# A nanobody against an exoribonuclease SH3-like domain

The target is a 5'-3' exoribonuclease 1 SH3-like domain-containing protein from Actinomycetota, possibly just one domain of it. Its site is built mainly from strands and loops, with two arginines set among aromatic and polar residues.

Target sequence: MTEHVDKELNVRDRVINLVDLPGVPAGTAGRVILKNGFDWIRYRVLFDTGAVNGTDVGSLNRAQLTLVNKKGLPV

Starting nanobody: QVQLVESGGGSVQAGGSLRLSCAASGQTFNIDELGWFRQAPGKEREGVAALGTRTGNTRYADSVKGRFTVSLDNAKNTVYLQMNSLKPEDTALYYCAAYDPVAGYFYVEYDYNYWGQGTQVTVSA

Backbone model:
């Protein structure tokens, strides 16, 4: 059996959340704005929720996000 | 400024349990994470458990998974670490830490920017 290991994300990467987050329904597009930690890498994403300045959510796990291209499709 | 005060440390025999508490006070409204770190003599400080204050996401060191549980009481701004099935290798000074993303940077090791004084946990065989 082969395990699939997700690549680390980088600041400015386009993502979509895979789970509901505070104020952000699953499937919302966003951009990574912070990557912090060493052993426990966590992400902060600014999501395009329609709010005036978007909605940012921190302390996100890699598994809660999928990397997408500029057309919003998984890569 | 954020102040963190740990309590609940002590001595216990292997197999026992302890519950650590950390009360956060001051300018806490931007705190994104609260967590527990530990340092044994002659070793580097390591992360034990952490919790996202808005998301509820938890993280645990592999060495404590299934034995330790981190939790948060938002009304009291207090994070807890329930430590069960304690082992001598859990002996360490345990620190509460907080992460405020406003002053945060992209760090490899130390992104937590507020720290308590620590509470000693000693587990005898």
């Amino acid at each position: 059996m082969t395990e699939h290991v997700d690549k680390e994300l980088n600041v400015r990467d386009r993502v979509i959340n895979l789970v509901d987050l505070p104020g952000v329904p699953a499937g919302t597009a966003g951009r990574v704005i912070l990557k912090n930690g060493f052993d426990w890498i966590r992400y902060r994403v600014l999501f395009d929720t329609g709010a005036v300045n978007g909605t940012d959510v921190g302390s996100l796990n890699r598994a809660q996000l999928t990397l997408v291209n500029k057309k919003g499709l998984p890569v | 400024q954020v102040q963190l005060v740990e309590s609940g440390g002590g001595s216990v025999q292997a197999g026992g349990s302890l519950r650590l508490s950390c009360a956060a006070s001051g300018q806490t409204f931007n705190i994104d994470e609260l967590g527990w770190f530990r340092q044994a003599p002659g070793k580097e400080r390591e992360g034990v458990a952490a919790l996202g204050t808005r998301t509820g996401n938890t993280r645990y060191a592999d060495s404590v998974k299934g034995r330790f549980t981190v939790s948060l009481d938002n009304a009291k701004n207090t994070v807890y670490l329930q430590m069960n099935s304690l082992k001598p290798e859990d002996t360490a000074l345990y620190y509460c830490a907080a992460y405020d993303p406003v002053a945060g940077y992209f760090y490899v090791e130390y992104d937590y920017n507020y720290w308590g004084q620590g509470t000693q946990v000693t587990v005898s065989a």

Every structure and binding verdict here comes from prediction, and none has been checked by experiment. Numbering is sequential along each chain rather than by an antibody scheme.

Initially, the binder's Asp32 (CDR1) forms a salt bridge with target Arg44, while its Glu33 (CDR1) and Asp111 (CDR3) pair with target Arg42. In CDR2, Ala50 and Arg59 lie against target Trp40. Each step mutates the best design so far, called the template.

## The CDR loops around target Ser59 and Arg42

Step 1 combines G52D and N57R in CDR2 with Y105F in CDR3, and gives a much poorer predicted binder. In the template, Gly52 grazes target Ser59, Asn57 hydrogen-bonds to that serine's backbone and to target Gln64, and Tyr105 has no lasting contact. The variant cannot be placed reliably. A long arginine may be unable to reproduce the asparagine's bonds, but no mutation is isolated.

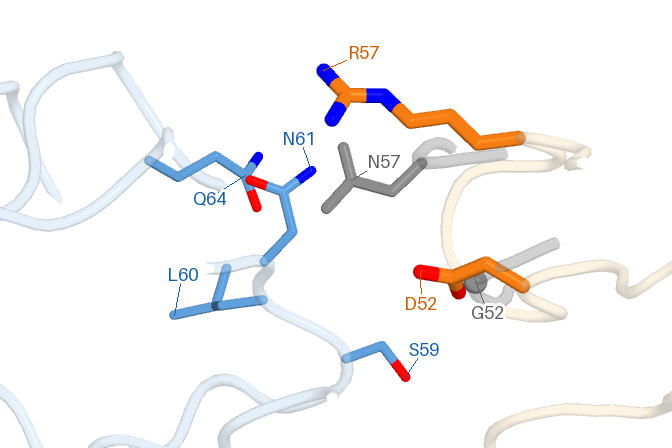
N57R and G52D near target Ser59, Asn61 and Gln64, with old side chains gray, new ones orange and target residues blue. Throughout, dashed lines are the polar contacts of just the one model drawn; the discussion ignores those that don't recur across predictions.

With D32Y, Y105L and D111T, step 2 is far inferior by the score. It removes the binder's Asp32 salt bridge to target Arg44 and its Asp111 bridge to target Arg42, and no dependable complex emerges. Losing both charges opposite a basic surface is a plausible cause.

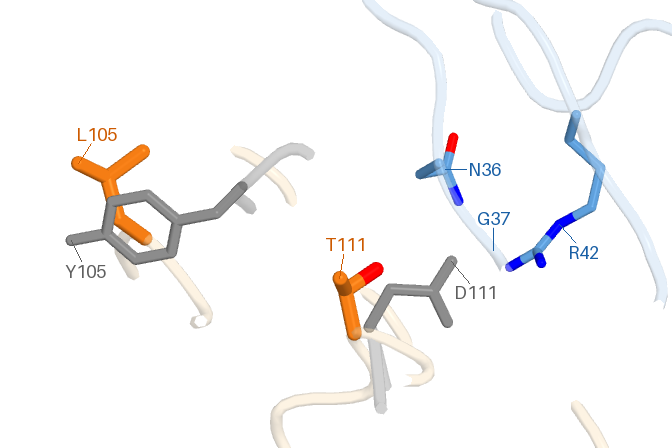
D111T and Y105L laid onto the template's pose, with target Asn36, Gly37 and Arg42.

Step 3, R59H with P101E in CDR3, also yields a much poorer predicted binder. Like the arginine, binder His59 rests on target Trp40 and Arg42 and bonds to Asn61, and it adds a bond to target Ser59. Where binder Pro101 only brushed target Arg44, glutamate forms a salt bridge, but it also approaches the acidic target Asp56. That repulsion, and lost packing by binder Asp32, Glu33 and Tyr99, may outweigh the gains.

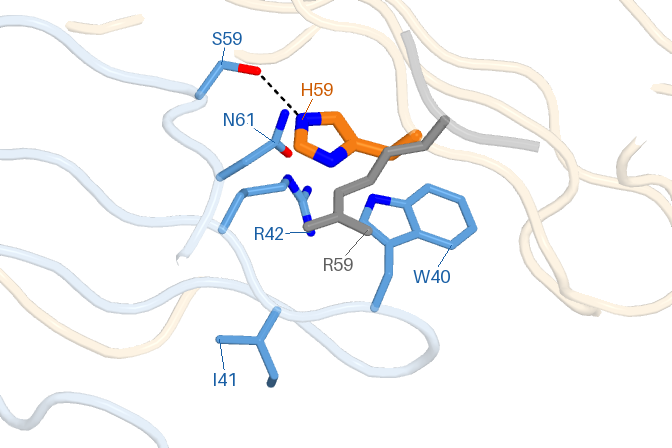
R59H beside target Trp40, Arg42, Ser59 and Asn61.

R59H returns in step 4 with D32E and Y112R, and the result is far inferior by the score. Binder Glu32 keeps the bridge to target Arg44 but loses the bond to the target Ser59 backbone, while His59 preserves the arginine's contacts. In CDR3, Arg112 replaces a marginal tyrosine contact with a positive charge beside target Arg42, which probably repels it.

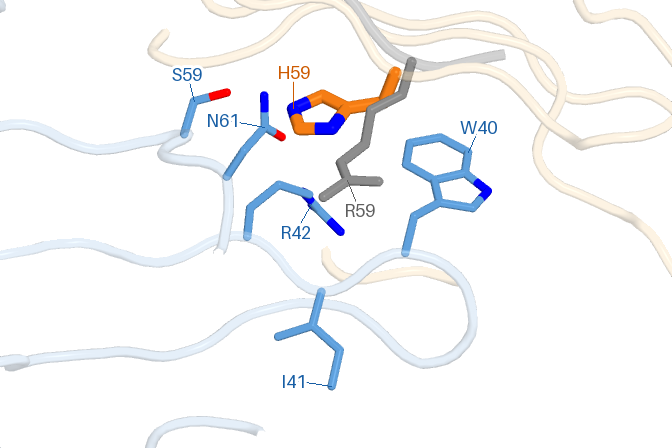
R59H with target Trp40, Ile41, Arg42 and Asn61.

Step 5 makes three CDR3 mutations, Y99T, V108W and Y112K, producing a much poorer predicted binder. It removes the binder's Tyr99 ring from target Asn36, enlarges a residue that had no stable contact, and again puts a cation where Tyr112 skimmed target Arg42. The binding mode is too uncertain to apportion blame.

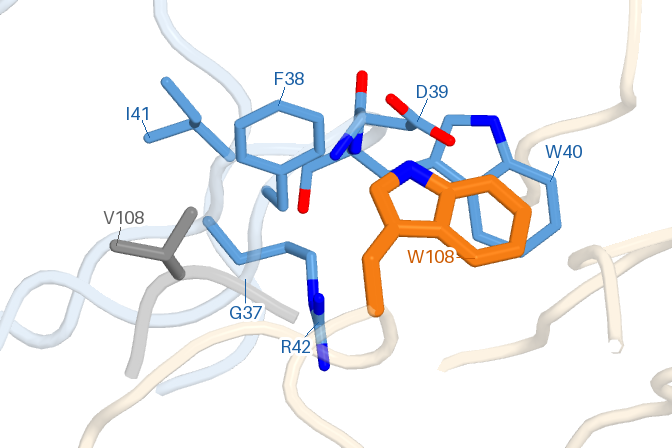
V108W laid onto the template's pose, with target residues Gly37 to Arg42.

## CDR2 and the target's Val57 to Ser59 stretch

Step 6 brings G52D, T55S and V108L, and is superior by the score. The pose shifts. Binder Asp52 bridges to target Arg44, lies against Gly58 and bonds to its backbone, while its own backbone bonds to target Ser59. Binder Ser55 settles against target Pro22 and Val57, which threonine only grazed; Leu108 stays uninvolved. Bonds to target Gln64 and Asn61 are lost.

The new carboxylate looks the likeliest contributor, although G52D also appears in step 1, so its companions evidently matter. All three mutations enter the template.

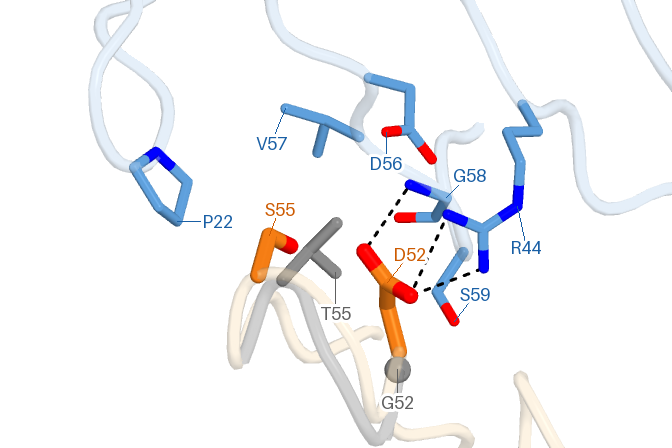
T55S and G52D, with the old binder laid onto the new pose, near target Pro22, Arg44, Val57, Gly58 and Ser59.

## The face formed by target Trp40 and Arg42

E33G, D111S and Y112H make step 7 a much poorer predicted binder. All three binder positions meet target Arg42 in the template: Glu33 and Asp111 through salt bridges, Tyr112 through packing. Glu33 also bonds to target Ser59. The variant finds no convincing placement, perhaps because that arginine loses both acidic partners.

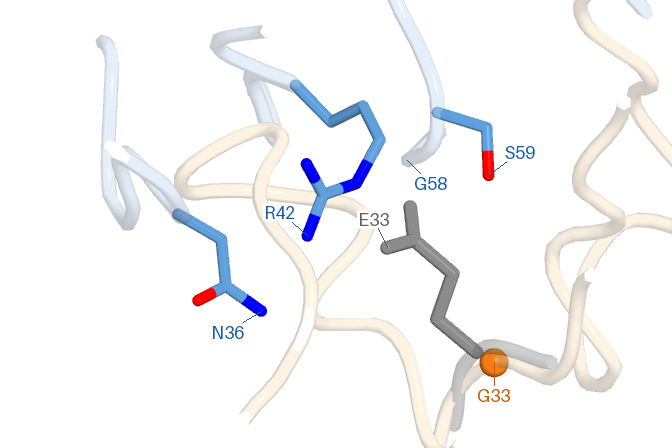
E33G laid onto the template's pose, with target Asn36, Arg42, Gly58 and Ser59.

Step 8 introduces R59Y, E109L and Y112D and comes out far inferior by the score. The template's Arg59 lies across target Trp40, Arg42, Ser59 and Asn61, bonding to the backbone of target Ile41 and Leu60. A rigid ring may fit there badly. Binder Glu109 only grazed target Lys35, and Asp112 might have complemented target Arg42, but without a trustworthy model the cause stays open.

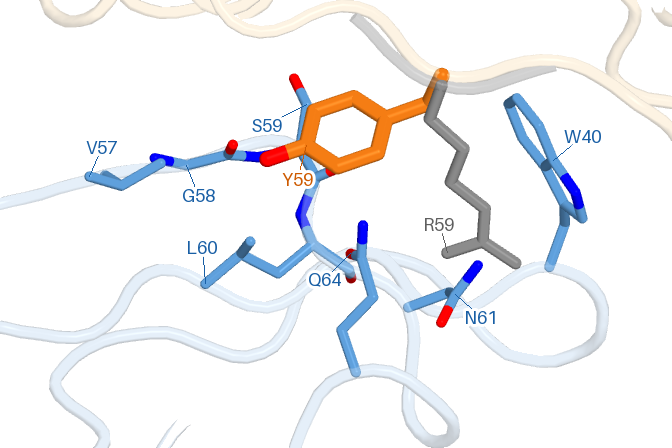
R59Y laid onto the template's pose, with target Trp40, Ser59, Leu60 and Asn61.

In step 9, R59L and Y112I give a better predicted binder. Binder Leu59 covers the same target residues as the arginine, without its backbone bonds, and Ile112 gives up the tyrosine's contact with target Arg42. Binder Asp32 gains a bond to target Asn36, and Ala50 now meets target Arg42. Leucine plausibly suits the tryptophan's nonpolar face while removing a positive charge near Arg42, though the mutations are not separated. Both are carried forward.

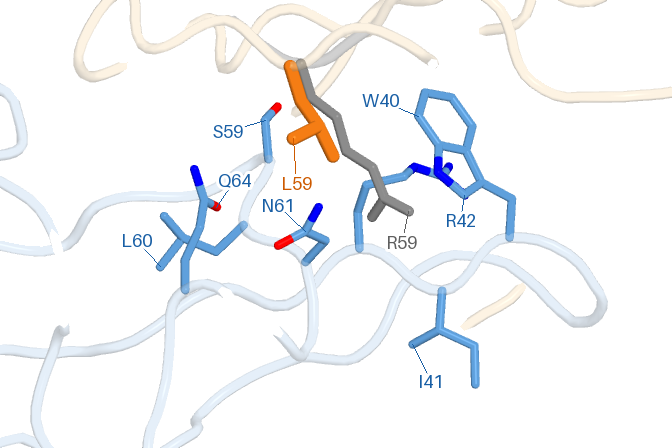
R59L among target Trp40, Arg42, Ser59 and Asn61.

Step 10, comprising A50G, S55E and Y99R, is far inferior by the score. Without its methyl group, binder position 50 leaves target Arg42 and scarcely reaches Trp40. Glu55 keeps target Val57 but loses Pro22. Binder Arg99 still meets target Asn36, yet trades the tyrosine's packing and hydrogen bond with target Arg42 for likely repulsion. Any of these could contribute.

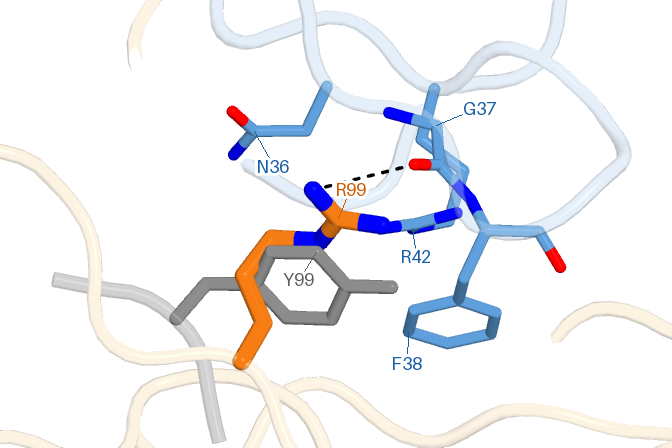
Y99R near target Asn36, Gly37, Phe38 and Arg42.

## Target Arg44 and its neighbours

A much poorer predicted binder results from D52L and N57Q in step 11, and its orientation is unresolved. Binder Leu52 cannot supply the aspartate's bridge to target Arg44 or its side-chain bond to Gly58. Binder Asn57 had nestled against target Pro22 and Val57 and bonded to the backbone of Gly58 and Ser59, an arrangement that glutamine's extra length may upset.

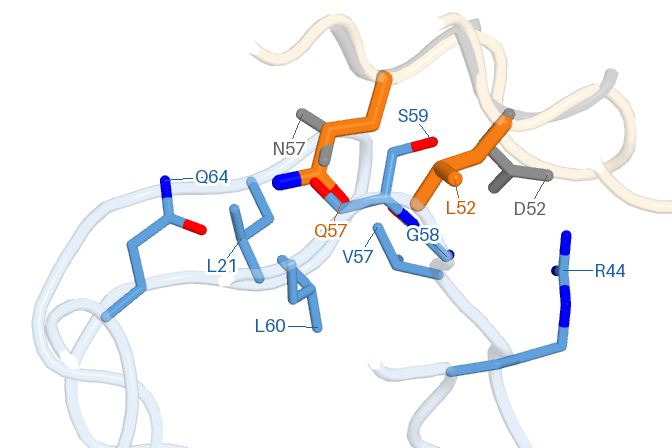
D52L and N57Q laid onto the template's pose, with target Arg44, Val57, Gly58 and Ser59.

Step 12 pairs D32S with D52E and is far inferior by the score. Binder Glu52 retains the aspartate's interactions and adds contact with target Val57, but Ser32 loses hold of target Asn36 and Arg44. This suggests that serine is too short, although the longer acid could also displace its neighbours. A renewed bridge from binder Asp111 to target Arg42 does not compensate.

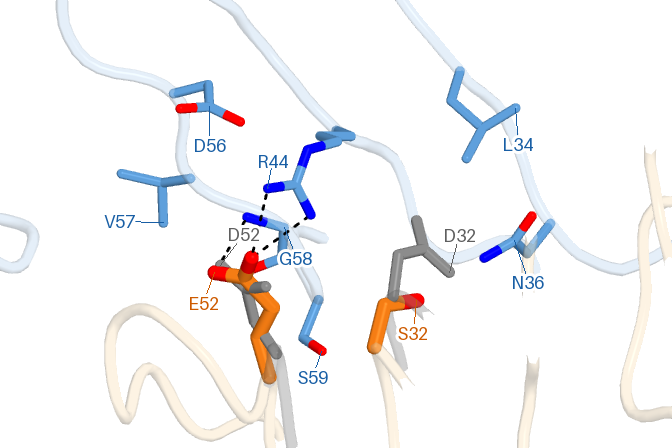
D52E and D32S with target Asn36, Arg44, Val57 and Gly58.

D32M and L59I leave step 13 about level by the score, and the template stays. Binder Ile59 meets the same target residues as leucine. Met32 gives up the salt bridge and hydrogen bonds but still lies against target Arg44. A charge at binder position 32 therefore seems dispensable here, perhaps because Asp52 remains and methionine can follow the arginine's aliphatic stem.

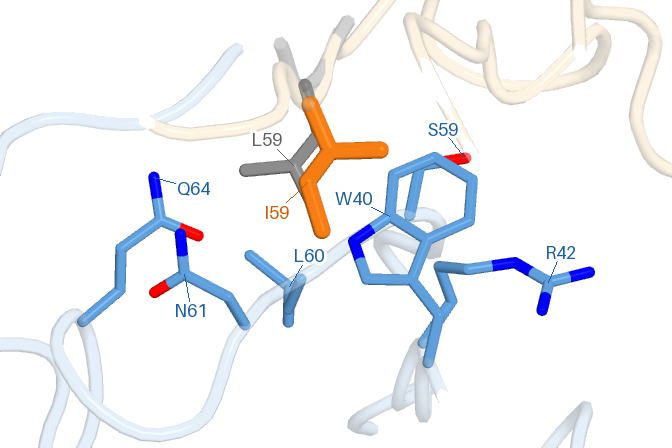
L59I beside target Trp40, Arg42, Ser59 and Asn61.

Step 14 carries D52S and D111E, making a poorer predicted binder. Binder Ser52 keeps its packing with target Gly58 and its backbone bond to target Ser59, but loses the Arg44 bridge and the bond to Gly58. Binder Glu111 preserves the aspartate's contacts with target Gly37 and also reaches Asn36, so the missing charge at position 52 is the likelier cause.

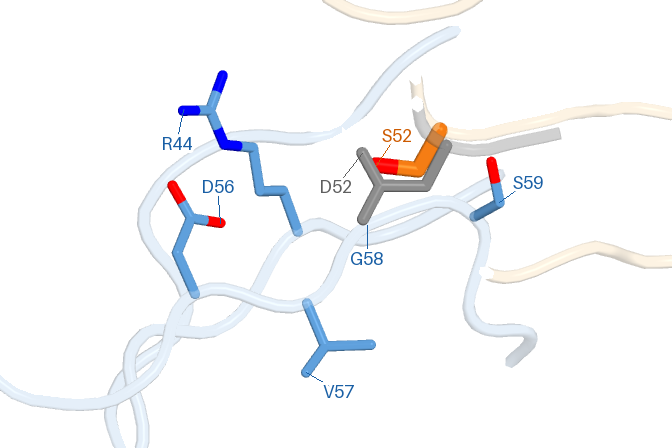
D52S near target Arg44, Gly58 and Ser59.

When D52S accompanies D32Q in step 15, the design is far inferior by the score. Binder Ser52 behaves as before, while Gln32 hydrogen-bonds to target Arg44 without the aspartate's packing or its bond to target Asn36. Arg44 now lacks both acidic partners, which may explain the steeper fall.

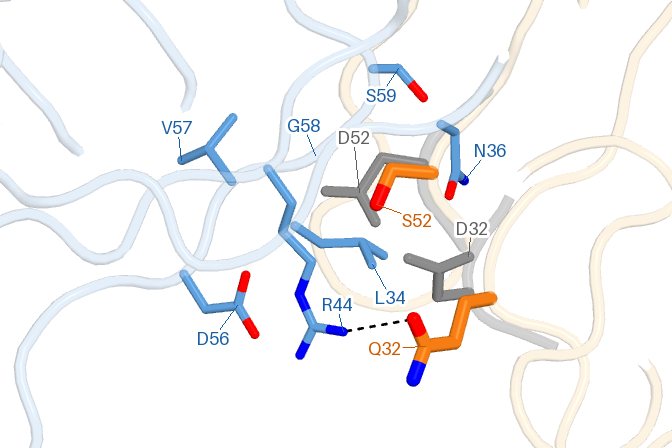
D52S and D32Q with target Asn36, Arg44 and Gly58.

## CDR2 between target Pro22 and Trp40

Step 16 applies S55K and L59T and gives a much poorer predicted binder. Binder Lys55 keeps target Pro22 but loses Val57. Thr59 bonds to target Asn61 and still meets Trp40 and Ser59, but no longer reaches Arg42. Binder Arg54 also loses its bridge to target Asp56 and its packing with Arg44. Reduced nonpolar coverage and a disturbed CDR2 are both plausible explanations.

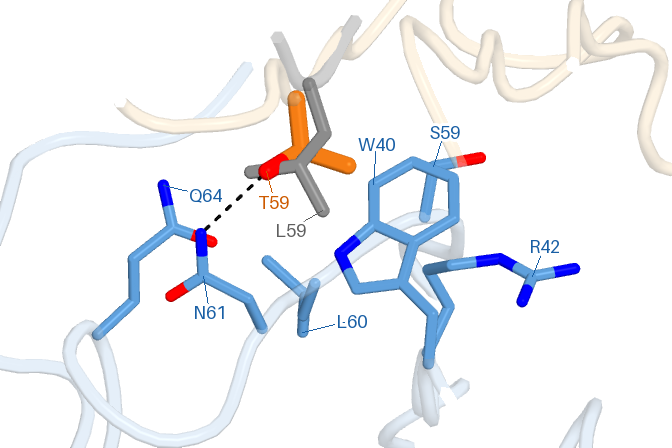
L59T among target Trp40, Arg42, Ser59 and Asn61.

## The complete interface

The best design is that of step 9, carrying G52D, T55S, R59L, V108L and Y112I. It is a far better predicted binder than the start, with a confidently modelled interface.

Final nanobody: QVQLVESGGGSVQAGGSLRLSCAASGQTFNIDELGWFRQAPGKEREGVAALDTRSGNTLYADSVKGRFTVSLDNAKNTVYLQMNSLKPEDTALYYCAAYDPVAGYFYLEYDINYWGQGTQVTVSA

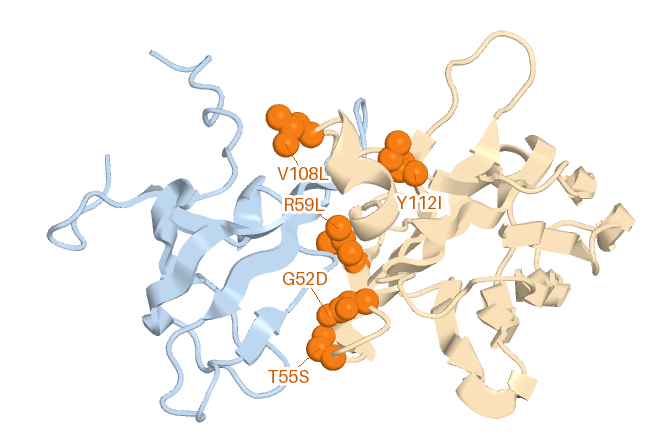
The final complex, target pale blue and binder pale orange, with side chains that differ from the start as orange spheres.

The predictions favor acidic partners for the target's arginines: binder Glu33 for Arg42, and Asp52 for Arg44. Binder Asp32 reinforces the latter, though methionine is tolerated alongside L59I. Against target Trp40 they favor a branched aliphatic residue at binder position 59, supported by Ala50 and framework Phe37. Compact polar residues, binder Ser55 and Asn57, suit target Pro22 and the Val57 to Ser59 stretch. In CDR3, Tyr99 covers target Asn36 and Arg42, and Asp111 holds the target Gly37 backbone.

As these mutations all come in combinations, the cautions are inferences. The predictions disfavor cations at binder positions 99 and 112 near target Arg42, long charged residues at 55, lengthening Asn57, and stripping either target arginine of its acidic partners.